# Mutating an antibody against eukaryotic translation initiation factor 1

The target is eukaryotic translation initiation factor 1: MSAIQNLQTFDPFADATKGDDRLPAGTEDYIHIRIQQRNGRKTLTTVQGIADDYDKKKLVKAFKKKFACNGTVIEHPEYGEVIQLQGDQRKNICQFLTDIELAKEEQLKVHGF

The starting antibody Fv, numbered sequentially along each chain: VH: QVQLQESGPGLVKPSETLSLTCTVSGFSISFAPWHWVRQAPGKGLEWLGVILPGGVTKYNTPFTSRLTISVDTSKNQFSLKLSSVTAADTAVYYCARLVGSGGDHWGQGTLVTVSS VL: EIVLTQSPDFQSVTPKEKVTITCRASQSVSNYLHWYQQKPDQSPKLLIKHATTLESGIPSRFSGSGSGTDFTLTINSLEAEDAATYYCQQNNNFPYTFGQGTKLEIK

All structures and binding effects here come from computation, not from measurement.

## Heavy CDR2 and its neighboring loops

With heavy Leu52 to Pro, the antibody is predicted to bind less avidly than the reference, meaning the best design so far, here the starting one. Leu52 rests against target Tyr54, while the proline version has no reliable pose. Proline may both shorten the side chain's reach and distort the loop.

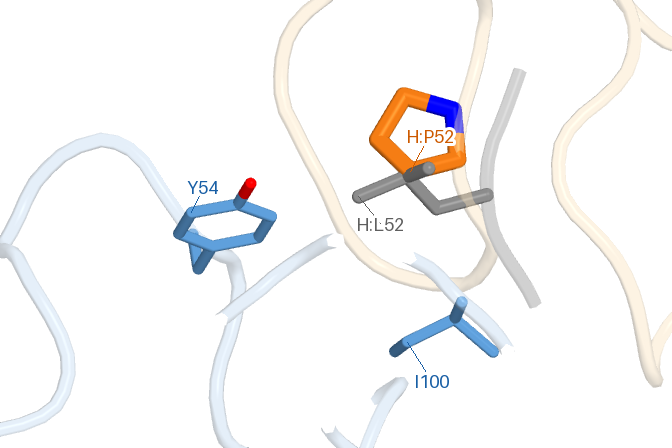
Heavy Leu52 to Pro, with the old side chain in gray, the new one in orange, and target Tyr54 and Ile100 in blue. In every panel, a dashed line is a polar contact in that particular model; only those that persist from model to model count as bonds in the text.

The heavy Pro53 to Met variant, built from the same reference, is modelled as the weaker binder. Pro53 sits against target Phe96 and Ile100, and with methionine the complex becomes uncertain. Both side chains are hydrophobic, so the compact, rigid ring may be what matters.

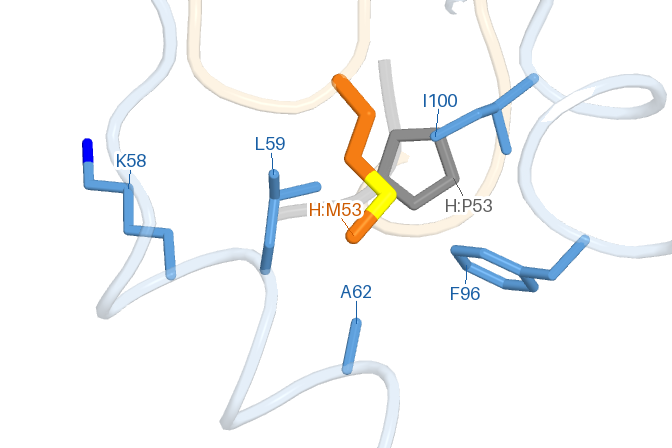
Heavy Pro53 to Met near target Leu59, Ala62, Phe96 and Ile100.

If heavy Pro33 to Gln, Val56 to Leu and Val99 to Lys are tested together, they are expected to come out behind the reference. Originally, heavy Pro33 meets target Ile100 and Glu101, heavy Val56 meets target Tyr54, and heavy Val99 grazes target Glu101. The new contacts cannot be placed, and no single mutation can take the blame.

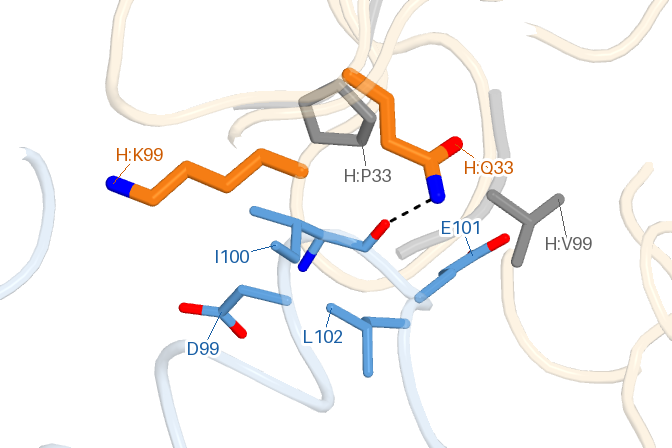
Heavy Pro33 to Gln and Val99 to Lys beside target Asp99, Ile100, Glu101 and Leu102.

For heavy Leu52 to Tyr, the computed effect on binding is unfavorable. Leucine's contact with target Tyr54 gives way to an unsettled pose. Two tyrosines can stack, but this result and the proline one suggest that the site prefers leucine's shape.

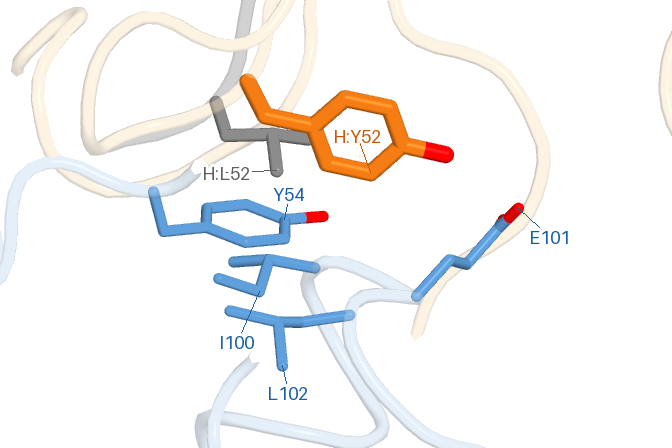
Heavy Leu52 to Tyr near target Tyr54, Ile100, Glu101 and Leu102.

## Heavy CDR1 and CDR3

Following heavy Pro33 to Arg, the target is predicted to be bound less well than by the reference. Proline lies against target Ile100 and Glu101, whereas arginine yields no dependable structure. A positive charge near glutamate looks attractive, but the side chain may be too long for the space.

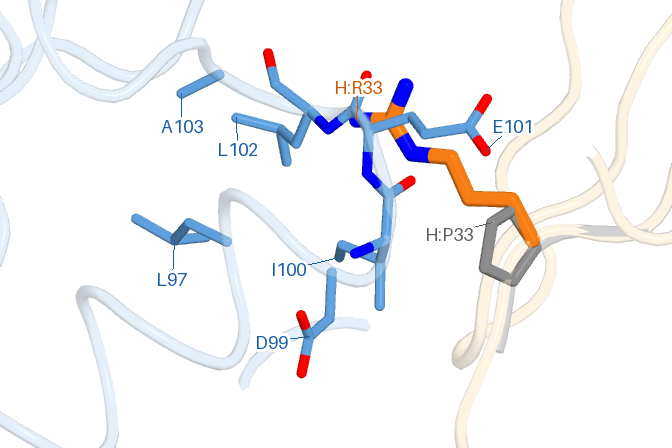
Heavy Pro33 to Arg, overlaid on the earlier pose, near target Asp99, Ile100 and Glu101.

If heavy Ser101 is mutated to Lys, the antibody is expected to bind less strongly. Serine hydrogen-bonds to target Asp99. Lysine could in principle form a salt bridge, but no trustworthy pose supports one, and a short hydrogen-bond donor may fit the distance better. The starting design remains the reference.

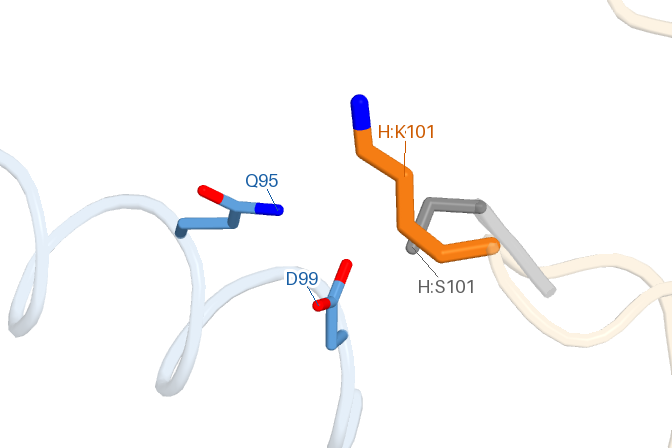
Heavy Ser101 to Lys beside target Gln95 and Asp99.

With heavy Gly100 to Tyr, the prediction is that the antibody binds more avidly. Glycine makes no lasting contact, while tyrosine leans on target Asp99. Elsewhere, heavy Gly54 gains a backbone-to-backbone hydrogen bond with target Asp55, and light Tyr32 stops packing against target Glu106. The ring plausibly fills unused space, and this design becomes the reference.

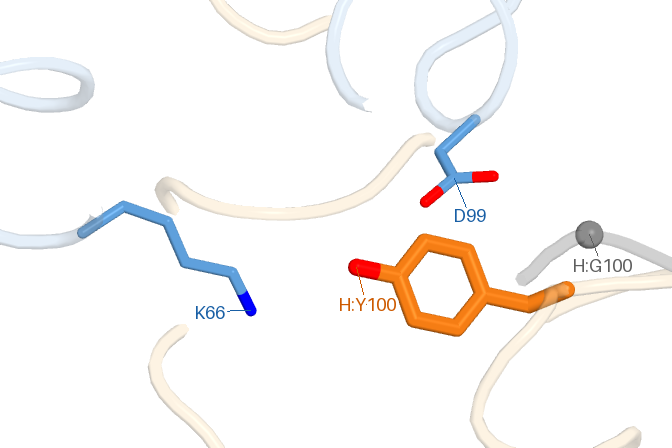
Heavy Gly100 to Tyr near target Lys66 and Asp99, with the earlier antibody overlaid on the new pose.

## Around target Tyr54

The heavy Val56 to Tyr variant is computed to be neither stronger nor weaker than this reference. Either side chain touches target Asp53 and Tyr54. With tyrosine, however, heavy Leu52 loses target Tyr54 and heavy Gly54 loses its bond to target Asp55, perhaps cancelling any benefit of the larger ring. Valine stays.

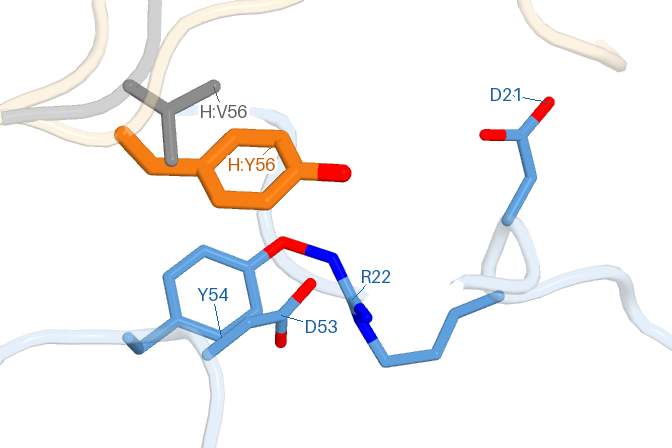
Heavy Val56 to Tyr near target Asp21, Arg22, Asp53 and Tyr54.

Tested together, heavy Leu52 to Lys, Pro53 to Ile and Val56 to Phe are predicted to fall behind the reference. The original trio covers target Asp53, Tyr54, Ile100 and Glu101, and its replacement finds no convincing placement. Adding charge and bulk while removing a proline may disrupt the loop, though these effects cannot be separated.

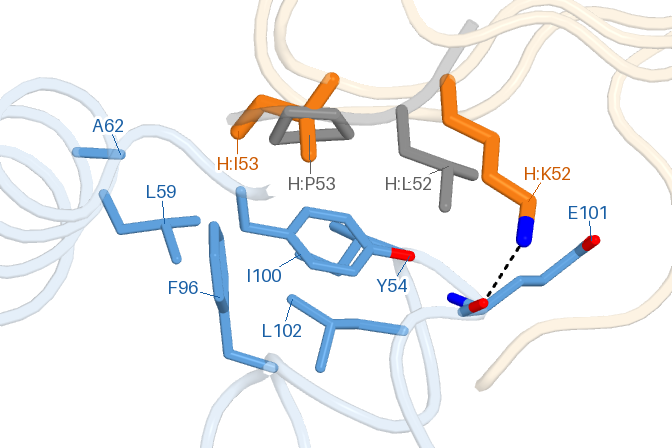
Heavy Leu52 to Lys and Pro53 to Ile near target Tyr54, Phe96, Ile100 and Glu101.

## The light chain loops

Light Tyr32 to Phe has an unfavorable predicted effect on binding. In the reference, tyrosine lies against target Lys104; phenylalanine touches both that residue and target Glu106. A backbone hydrogen bond to target Lys104 also moves from light Asn92 to light Asn91. The hydroxyl appears useful, but these contacts do not explain why.

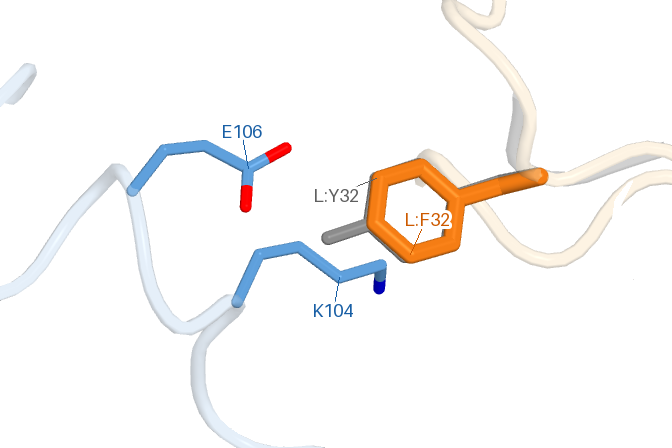
Light Tyr32 to Phe beside target Lys104 and Glu106, with the earlier antibody overlaid on the new pose.

Following light Asn92 to Asp, the target is expected to be bound about as well as by the reference. The backbone hydrogen bond to target Lys104 persists, and packing against that lysine becomes a salt bridge. The cost of pulling water away from the charges may offset their attraction. Asparagine is kept.

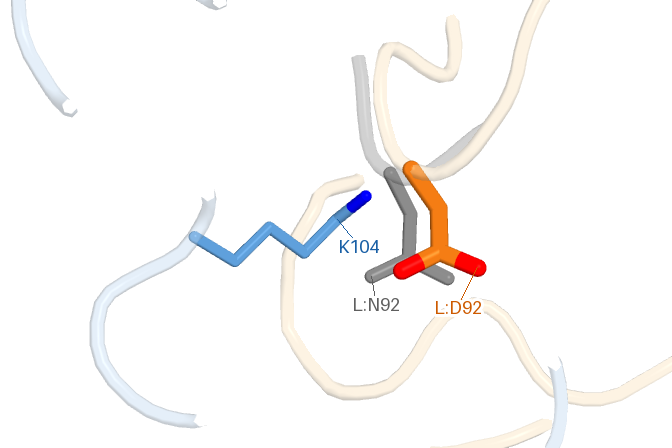
Light Asn92 to Asp beside target Lys104.

If light Phe94 is mutated to Tyr, the modelled antibody binds far less strongly. Phenylalanine only brushes target Glu101, yet one added hydroxyl leaves the complex without a credible pose. It might crowd the hydrogen bonds around that glutamate, but the faint original contact does not account for so large a loss.

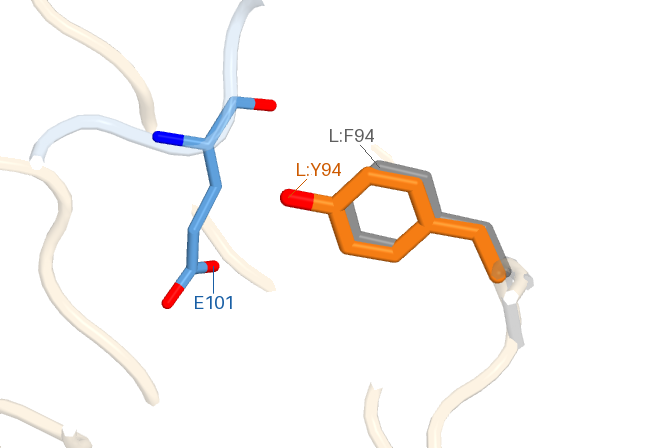
Light Phe94 to Tyr, overlaid on the earlier pose, beside target Glu101.

## The heavy chain around target Glu101

With heavy Leu52 to Trp, the antibody is predicted to bind far less avidly. In the reference, leucine fits against target Tyr54 and Glu101, while the tryptophan design cannot be positioned reliably. Alongside proline and tyrosine, this points to a snug site suited to a medium-sized aliphatic side chain.

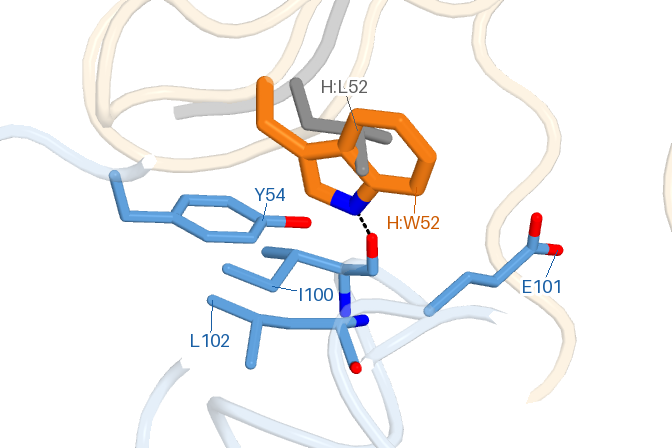
Heavy Leu52 to Trp near target Tyr54, Ile100, Glu101 and Leu102.

A variant combining heavy Pro33 to Ser, Leu98 to Met and Tyr100 to Phe is computed to be a stronger binder than the reference. Heavy Ser33 keeps proline's contacts with target Ile100 and Glu101 and adds a hydrogen bond to the glutamate. Heavy Met98 skims target Asp99 and Glu101, where leucine skimmed only the latter. The ring at heavy position 100 shifts from target Asp99 to target Thr98, Glu101, Ala103 and Lys104.

Elsewhere, heavy Leu52 reaches target Leu102 and light Asn92 gains a hydrogen bond to target Lys104, while heavy Ser101 loses its bond to target Asp99. This design alone cannot show which mutation helps, and all three pass into the new reference.

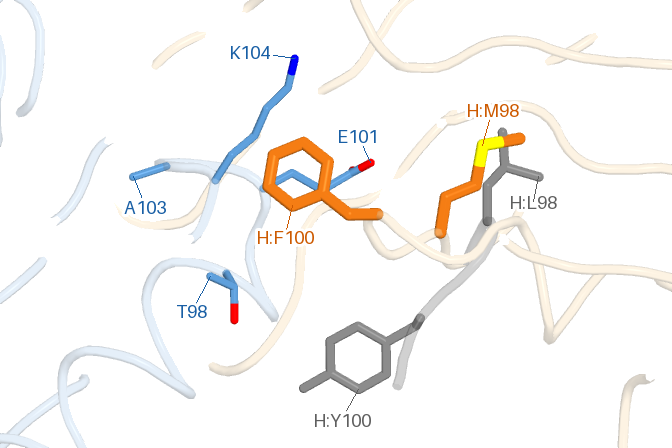
Heavy Tyr100 to Phe and Leu98 to Met near target Thr98, Glu101, Ala103 and Lys104, with the earlier antibody overlaid on the new pose.

If heavy Met98 to Leu is tested, it is expected to come out ahead of that reference. Methionine's glancing contacts with target Asp99 and Glu101 disappear, and leucine makes no steady ones of its own. Heavy Phe100, though, leaves target Thr98, Glu101 and Ala103 for target Asp99, and heavy Ser101 regains its hydrogen bond there.

Leucine probably acts indirectly, by shaping heavy CDR3, and it is carried forward. The reversal also implies that the previous gain comes from heavy Ser33, heavy Phe100 or both.

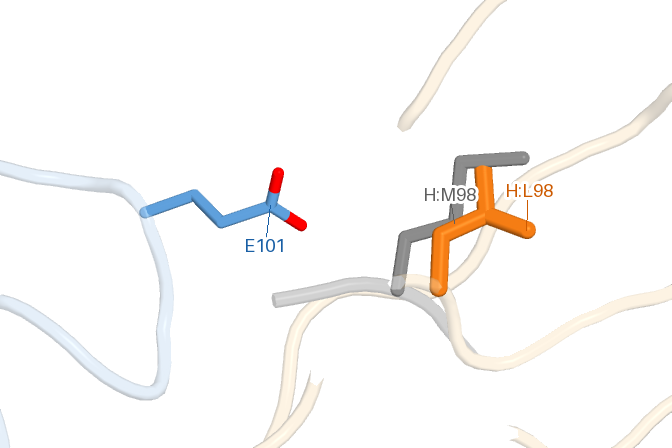
Heavy Met98 to Leu near target Glu101.

## The whole interface

The best design differs from the start by heavy Pro33 to Ser and Gly100 to Phe. It is predicted to bind far better than the starting antibody, with moderate confidence in the modelled interface.

Its sequence is: VH: QVQLQESGPGLVKPSETLSLTCTVSGFSISFASWHWVRQAPGKGLEWLGVILPGGVTKYNTPFTSRLTISVDTSKNQFSLKLSSVTAADTAVYYCARLVFSGGDHWGQGTLVTVSS VL: EIVLTQSPDFQSVTPKEKVTITCRASQSVSNYLHWYQQKPDQSPKLLIKHATTLESGIPSRFSGSGSGTDFTLTINSLEAEDAATYYCQQNNNFPYTFGQGTKLEIK

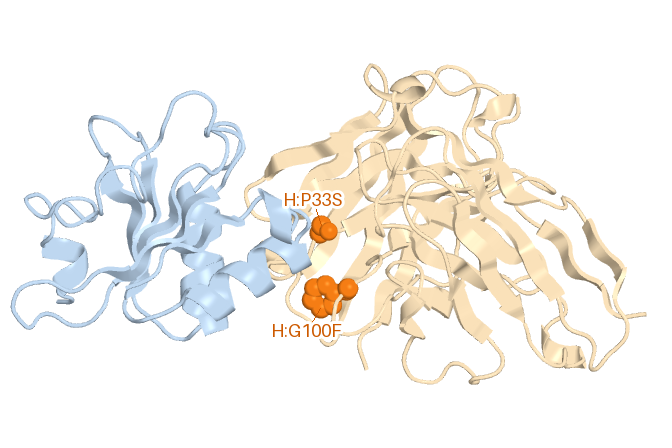
The whole final complex, with the target in pale blue, the antibody in pale orange, and side chains that differ from the start as orange spheres.

The predictions favor neutral hydrogen-bond donors around the target's acidic residues. Heavy Ser33, heavy His35 and light Tyr96 all bond to target Glu101, and heavy Ser101 bonds to target Asp99. An aromatic ring at heavy position 100 rests on that same aspartate, with leucine preferred to methionine at heavy position 98. Light Tyr32 engages target Lys104 and Glu106, while light position 92 holds that lysine through its backbone and accepts asparagine or aspartate.

For the target's hydrophobic surface, the models favor a close fit. Heavy Phe31 covers target Ala62, Lys65, Lys66 and Phe96, heavy Leu52 meets target Tyr54 and Leu102, and heavy Pro53 meets target Ile100. Next to them, heavy Gly54 pairs with the backbone of target Asp55, and valine is enough at heavy position 56.

The changes to avoid, on these predictions, are long positive side chains at heavy positions 33 and 101, proline or large aromatics at heavy position 52, and replacing heavy Pro53. In the light chain, a single hydroxyl matters in both directions: the models favor keeping it on Tyr32 and leaving it off Phe94.